Tuning a nanobody against a WGR domain-containing protein

The target is a WGR domain-containing protein from Chromatiaceae.

Target sequence: MYSWIQTEKSLYYQAHLIKDLFGDWTLVSSWGSIDARRGRVRTTGVSSYEAGLERIKAIDRRRRQHGYQCVQGLSTSPTGEKRR

Starting nanobody, numbered sequentially along the chain: QVQLQESGGGLVQAGGSLRLSCAASGTISSFFITGWYRQAPGKERELVAGILDSGSTFYADSVKSRFTISRDNAKNTVYLQMNSLKPEDTAVYYCAALRVGSDTRSYWGQGTQVTVSS

In silico complex, binder last:
């Protein structure tokens, strides 16, 4: 589970790699406003677990460009450096 | 159905401290995010702090280093420790919890007034 928060705008984004009912890798993404009544969910097939991780890294870059910070999964540092 | 109840608000002088509590009638660790919002008169409601189901926390820049959010899962309670309070912190503070899934829903408390006198 990977989670991003944009505190100023009260927004969340989360992503999860799972195996679906057919044994295929699936990226499940959820986003919305933390104070809103409803959020959105998107399910996208990916060719492998590794391809899913590359998609998550791309999500992280785009979320950081929009003022989000990763709070679960990848890096919790606001410096933008990758952490272990 | 989850109910949230805030307590701990009141009147305090600038530089003082308060601790807010948010008690839940359900399992609070089952929420993706539980947190605090505040709304001052004539202003939009703003996110103050939150805690994820993982235990990770986040804060608005205006309260970083002064406010600390924490959770006691056994008591189904989330706390906001507010230190070095300023008149600008005067607002109604709301506890909120967000569940994400097939039926994404937020739950809100009634609010507790915090007033910081200069």
């Amino acid at each position: 589970m990977y989670s991003w928060i944009q505190t100023e705008k009260s927004l969340y984004y989360q992503a999860h790699l799972i195996k679906d009912l057919f044994g295929d890798w699936t990226l499940v993404s959820s986003w919305g406003s933390i104070d809103a009544r409803r959020g959105r969910v998107r399910t996208t097939g990916v060719s492998s677990y590794e391809a899913g991780l590359e998609r998550i890294k791309a999500i992280d870059r785009r979320r950081r460009q929009h003022g989000y910070q990763c709070v679960q999964g990848l890096s919790t540092s606001p410096t933008g450096e990758k952490r272990r | 159905q989850v109910q949230l109840q805030e307590s701990g608000g009141g009147l305090v002088q600038a530089g003082g401290s308060l601790r807010l509590s948010c008690a839940a009638s359900g399992t609070i660790s089952s929420f993706f995010i539980t947190g605090w919002y505040r709304q001052a008169p004539g202003k939009e409601r703003e996110l103050v702090a939150g805690i994820l189901d993982s235990g990770s926390t986040f804060y608005a820049d205006s309260v970083k280093s002064r406010f600390t959010i924490s959770r006691d899962n056994a008591k189904n309670t989330v706390y906001l420790q507010m230190n070095s309070l300023k008149p600008e912190d005067t607002a109604v503070y709301y506890c909120a919890a967000l569940r994400v899934g097939s039926d994404t829903r937020s739950y809100w408390g009634q609010g507790t007034q915090v007033t910081v006198s200069s």

All structures and binding effects here are computed, not measured, and may be mistaken.

1. The first variant makes three nanobody mutations: F32R, D53G and F58Q. F32, in CDR1, rests on the target's S3, Y12 and Q14, while in CDR2, D53 grazes target Q72 and F58 covers I5. The variant scores far below the starting design, which remains the current lead. No reliable complex emerges, perhaps because two aromatic contacts give way to polar side chains.

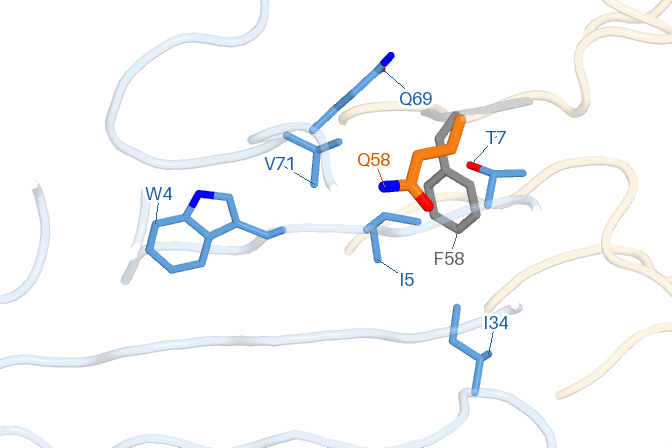
F58Q overlaid on the earlier pose near target I5, T7 and V71, with the old side chain gray, the new one orange and target residues blue. These views use one predicted model apiece and draw its polar contacts as dashes; the description keeps to bonds found in a majority of the models.

2. V100I, D103E and T104H all fall in CDR3. V100 touches target Y12, D103 has no lasting partner, and T104 leans on target R38. This variant comes out ahead in the prediction and becomes the current lead. H104 hydrogen-bonds to Y12 and the backbone of R37 and R38, lying along that loop as far as G39. I100 stays on Y12 and E103 remains unpaired, so the histidine, a ring that can also hydrogen-bond, is the likeliest contributor.

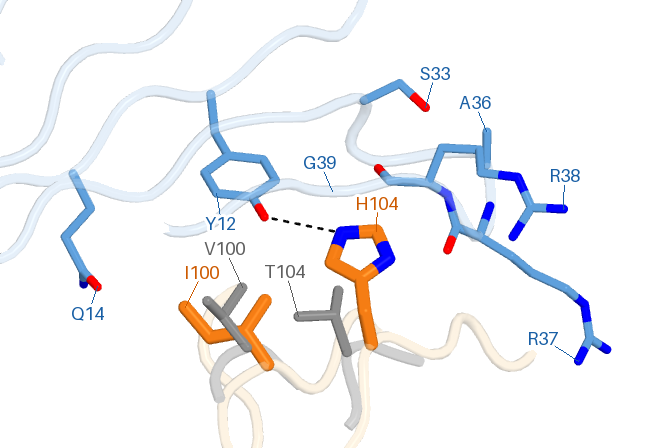
T104H and V100I beside target Y12, R37, R38 and G39.

3. Next come F32M, L52G and I100L. F32 and I100 both meet target Y12, and L52, in CDR2, sits against V71. The modelled interaction gets much weaker. The nanobody shifts: M32 leaves Y12 and Q14, G52 hardly reaches V71, and nanobody S56 loses its hydrogen bond to the V71 backbone. L100 touches Y12 and I34, but that apparently cannot replace the lost ring and leucine.

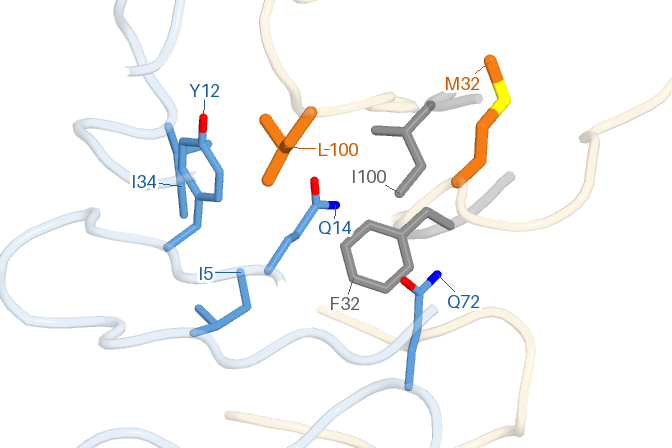
I100L and F32M near target Y12, Q14 and I34, with the old binder overlaid on the new pose.

4. This variant combines F32L, Y59F and L98P. F32 lies on target Y12 and Q14, Y59 in CDR2 brushes T7 and Q69, and L98 in CDR3 contacts Y12 and I34. The calculation strongly disfavors it and finds no dependable binding position. Proline could distort the base of CDR3, though the missing ring at 32 may matter too.

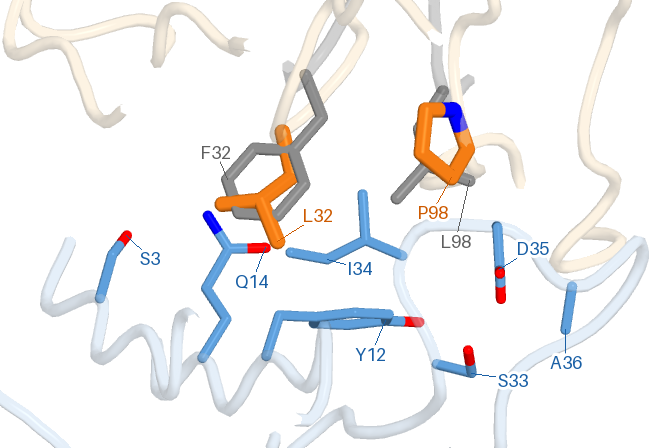
F32L and L98P near target Y12, Q14 and I34.

5. I33L, S54N and L98Y touch all three CDRs. I33 and L98 share the target's I34, L98 also meets Y12, and S54 sits against Q72. The result is expected to be a much weaker binder, with no convincing placement. One possibility is that tyrosine brings a hydroxyl into a greasy spot where it finds no partner.

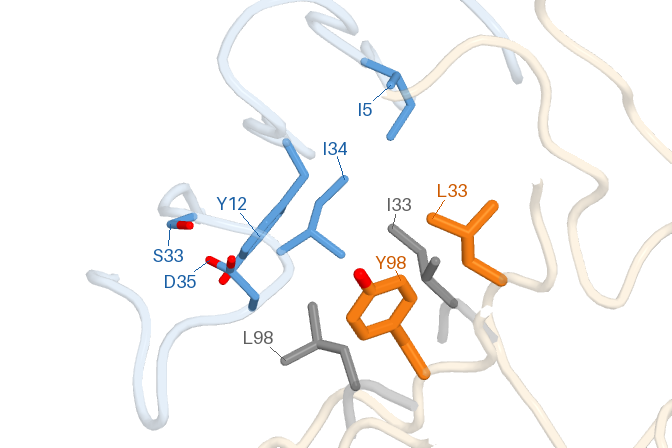
L98Y and I33L around target Y12 and I34.

6. F32Q, S54L and I100W replace two residues touching target Y12, along with the serine beside Q72. The variant comes out far behind in the prediction, and its position on the target is unresolved. Glutamine gives up the aromatic surface at 32, and tryptophan may be too bulky at 100.

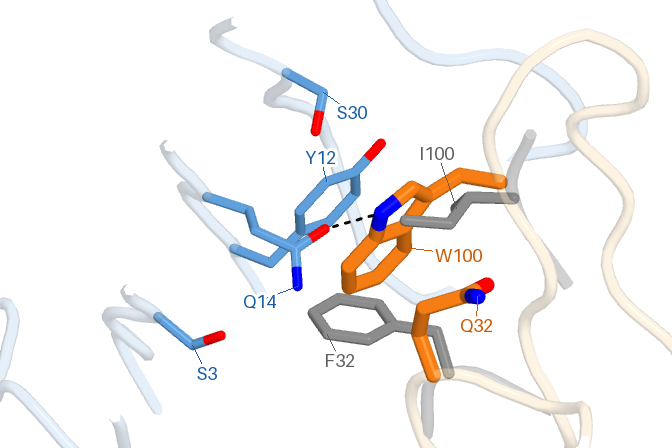
I100W and F32Q near target Y12 and Q14.

7. F32E, T57D and Y59R introduce three charges. F32 contacts target Y12 and Q14, whereas T57 only skims V71, and Y59 skims T7 and Q69. This variant scores below the current lead. D57 and R59 stay at the fringe, while E32 holds on to nothing. Losing the ring against Y12 is the simplest explanation, since a carboxylate tends to prefer water.

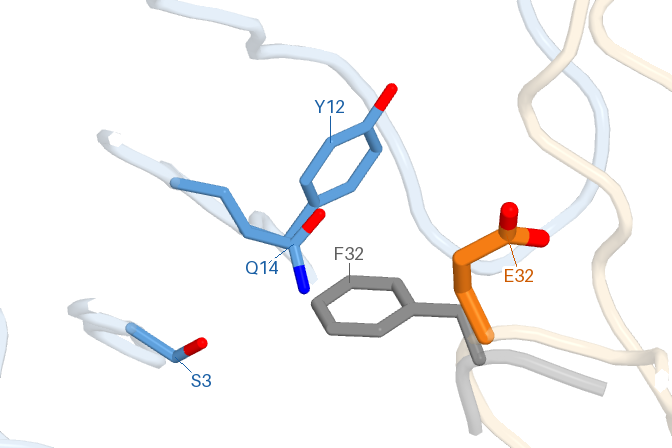
F32E beside target S3, Y12 and Q14.

8. With S56M, F58W and R105W, three side chains grow larger or greasier. S56 hydrogen-bonds to the target's V71 backbone, F58 covers I5, and R105 in CDR3 sits near the similarly charged R37. The modelled interaction gets far weaker, and no trustworthy complex forms. Methionine cannot supply the serine's hydrogen bond, and tryptophan may crowd I5, plausibly outweighing any relief of charge repulsion.

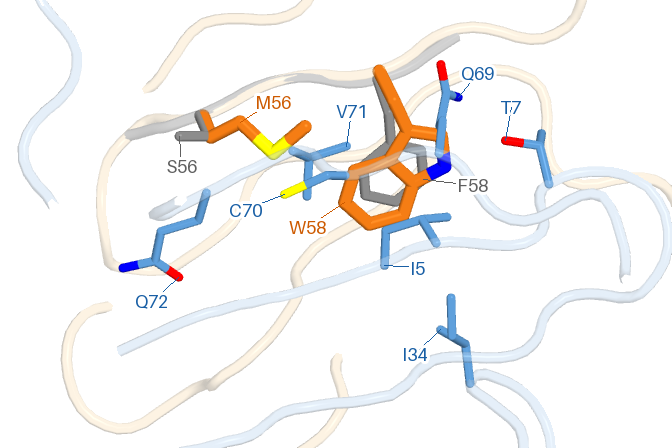
F58W and S56M overlaid on the earlier pose near target I5 and V71.

9. The mutations here are I33F, H104R and S106G. I33 touches target I34, H104 bridges Y12 and the R37–G39 loop, and S106 lightly contacts I34 and D35. The variant is heavily disfavored by the calculation, which cannot settle on a pose. An arginine at 104 would face two target arginines, and probably could not reproduce the histidine's hydrogen bonds.

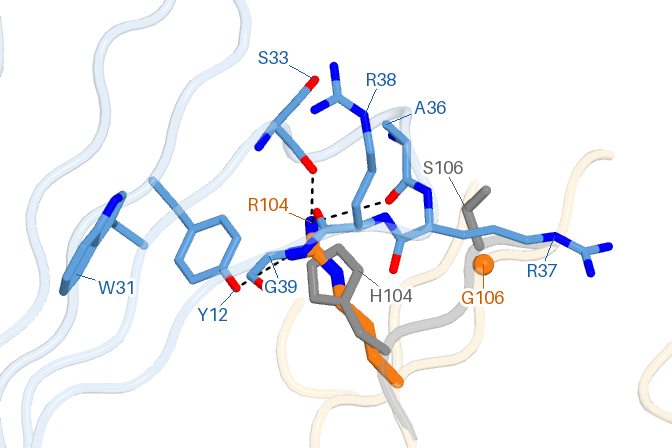
H104R and S106G near target Y12, R37 and R38.

10. This variant pairs S56N with L98F. S56 bonds to the target's V71 backbone, and L98 lies against Y12 and I34. It is expected to be a stronger binder and takes over as the current lead. N56 keeps the hydrogen bond and adds close contact with V71, while F98 covers I34 and D35. Nanobody F58 now also reaches T7 and V71, and the Y59 backbone bonds to Q69, although H104 loses some contact with Y12 and R38. Either mutation, or both, may improve the fit.

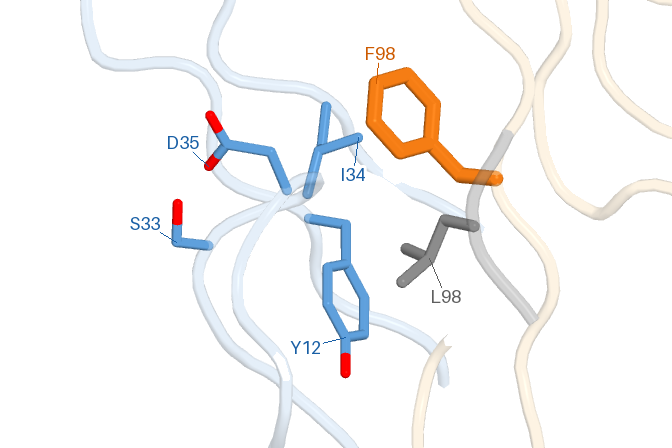
L98F beside target Y12, I34 and D35.

11. N56D, F58Y and F98Y are chemically small steps. N56 bonds to the target's V71 backbone, F58 spans I5, T7 and V71, and F98 rests on I34 and D35. The variant scores far below the current lead and yields no credible complex. Aspartate lacks asparagine's hydrogen-bond donor, and both tyrosines add hydroxyls to largely nonpolar contacts. Any of these could be responsible.

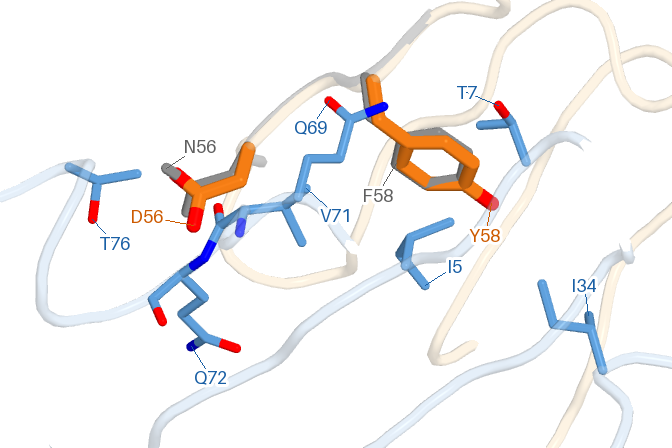
F58Y and N56D overlaid on the earlier pose near target I5, T7 and V71.

12. N56I and F58L change only CDR2, where N56 bonds to target V71 and F58 lies across I5, T7 and V71. The variant falls far behind in the prediction. I56 touches V71 without the hydrogen bond, and L58 meets I5 and Q69. The pose moves, pulling nanobody F32 off Y12 and Q14 and I33 off I34, despite a salt bridge gained between framework R45 and target D35. This suggests that CDR2 helps hold CDR1 in place.

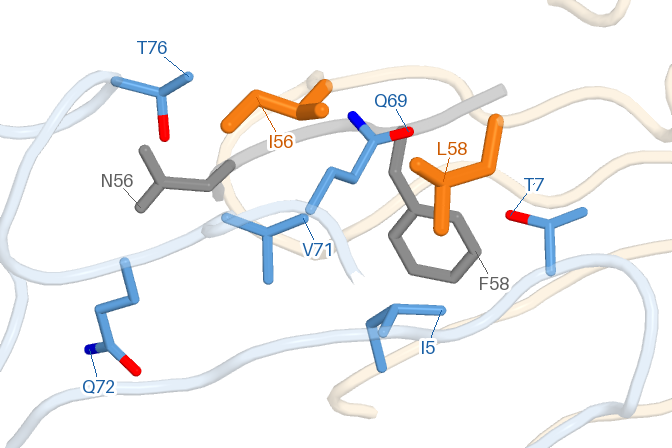
F58L and N56I near target I5, Q69 and V71.

13. I33P, N56G and F98P alter both nanobody residues that flank target I34, plus the asparagine bonded to V71. A much weaker binder is predicted, with no clear docking position. The prolines restrict the backbone and glycine removes a side chain, so both loop shape and contact surface probably suffer.

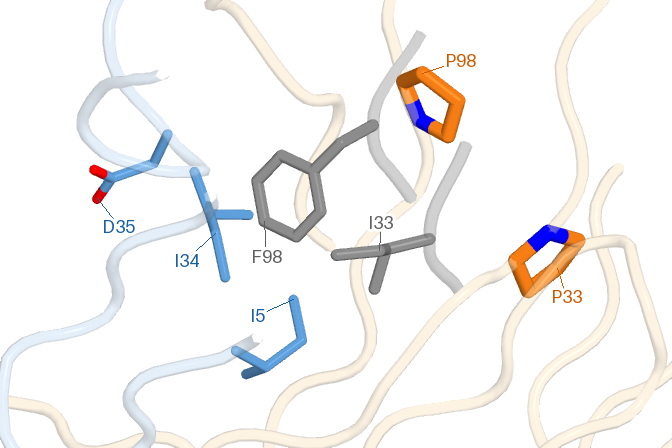
I33P and F98P overlaid on the earlier pose near target I5, I34 and D35.

14. This variant carries F32W, I33L and I100L. F32 sits on target Y12 and Q14, I33 meets I34, and I100 now only grazes Q14. It is favored by the calculation and becomes the current lead. W32 spans I5, Y12 and I34, while both leucines keep their predecessors' contacts. Nanobody E103 gains a salt bridge to R38, and framework L47 forms a backbone hydrogen bond with T7. The broader ring is a plausible cause, though it is not tested alone. Both leucine mutations appeared in earlier losing variants, a reminder that a group's result does not judge each member.

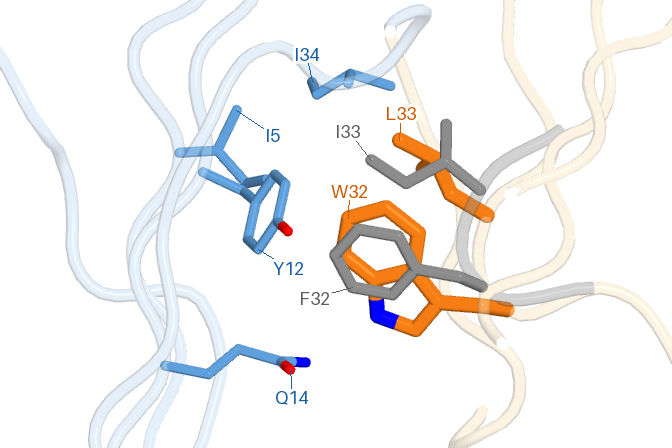
F32W and I33L among target I5, Y12, Q14 and I34.

15. T57F, L100R and E103D come next. T57 brushes target T79 and G80, L100 brushes Q14, and E103 pairs with R38. The modelled interaction gets much weaker, leaving the pose uncertain. The shorter aspartate may fail to reach R38, but added bulk at 57 or positive charge at 100 could also be at fault.

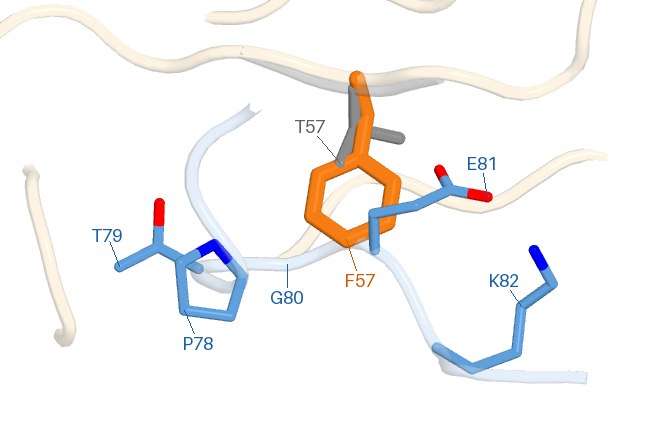
T57F overlaid on the earlier pose near target T79 and G80.

16. L100K and H104Q both sit in CDR3. L100 is just within reach of target Q14, while H104 hydrogen-bonds to Y12, R37 and G39 and lies against R37 and R38. The variant scores far below the current lead. K100 gains a hydrogen bond to Q14, but Q104 makes no persistent contact and the salt bridge from nanobody E103 to R38 disappears. The histidine seems to anchor this loop in a way that flexible glutamine cannot.

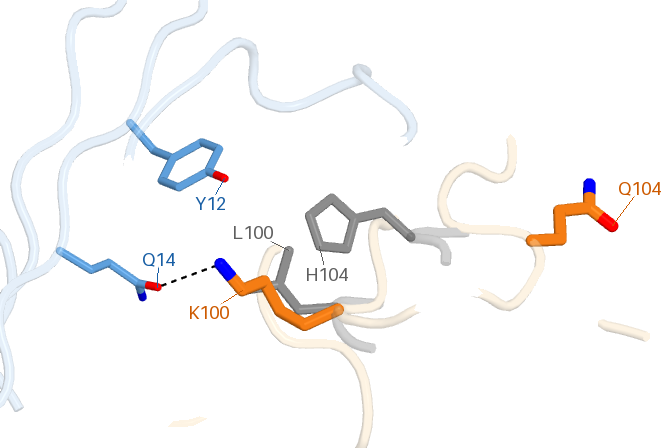
H104Q and L100K near target Y12 and Q14, with the old binder overlaid on the new pose.

The best design overall is variant 14, which scores far above the start and has a confidently predicted interface. It carries F32W, I33L, S56N, L98F, V100L, D103E and T104H.

Final sequence: QVQLQESGGGLVQAGGSLRLSCAASGTISSFWLTGWYRQAPGKERELVAGILDSGNTFYADSVKSRFTISRDNAKNTVYLQMNSLKPEDTAVYYCAAFRLGSEHRSYWGQGTQVTVSS

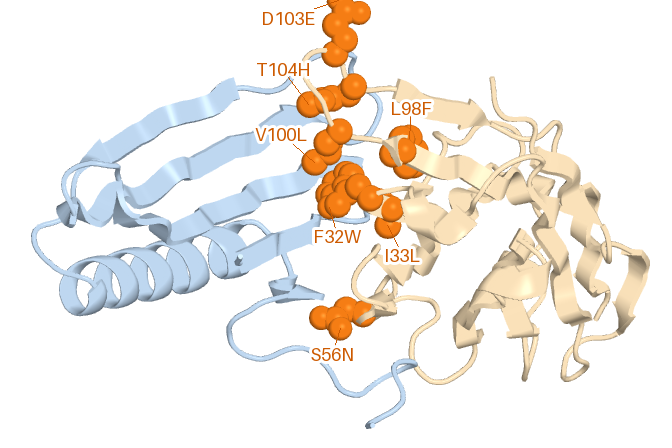
The final complex, with the target pale blue, the binder pale orange and side chains that differ from the start shown as orange spheres.

The predictions favor a binder that covers the target's I5, Y12, I34 and V71 with hydrophobic side chains: a large aromatic at 32, phenylalanines at 58 and 98, and aliphatic residues at 33 and 52. Around these, they favor a small hydrogen-bond donor at 56 for the V71 backbone, histidine at 104 between Y12 and the R37–G39 loop, and glutamate at 103 opposite R38. The framework helps too, with Y37 on target S10, L47 on T7 and W108 on D35.

The calculation disfavors variants with a non-aromatic residue at 32, proline or tyrosine at 98, no side-chain donor at 56, a charge or large ring at 100, or any tested replacement for F58 or H104. Because mutations always arrive in groups, these are patterns across variants, and no single substitution is proven responsible.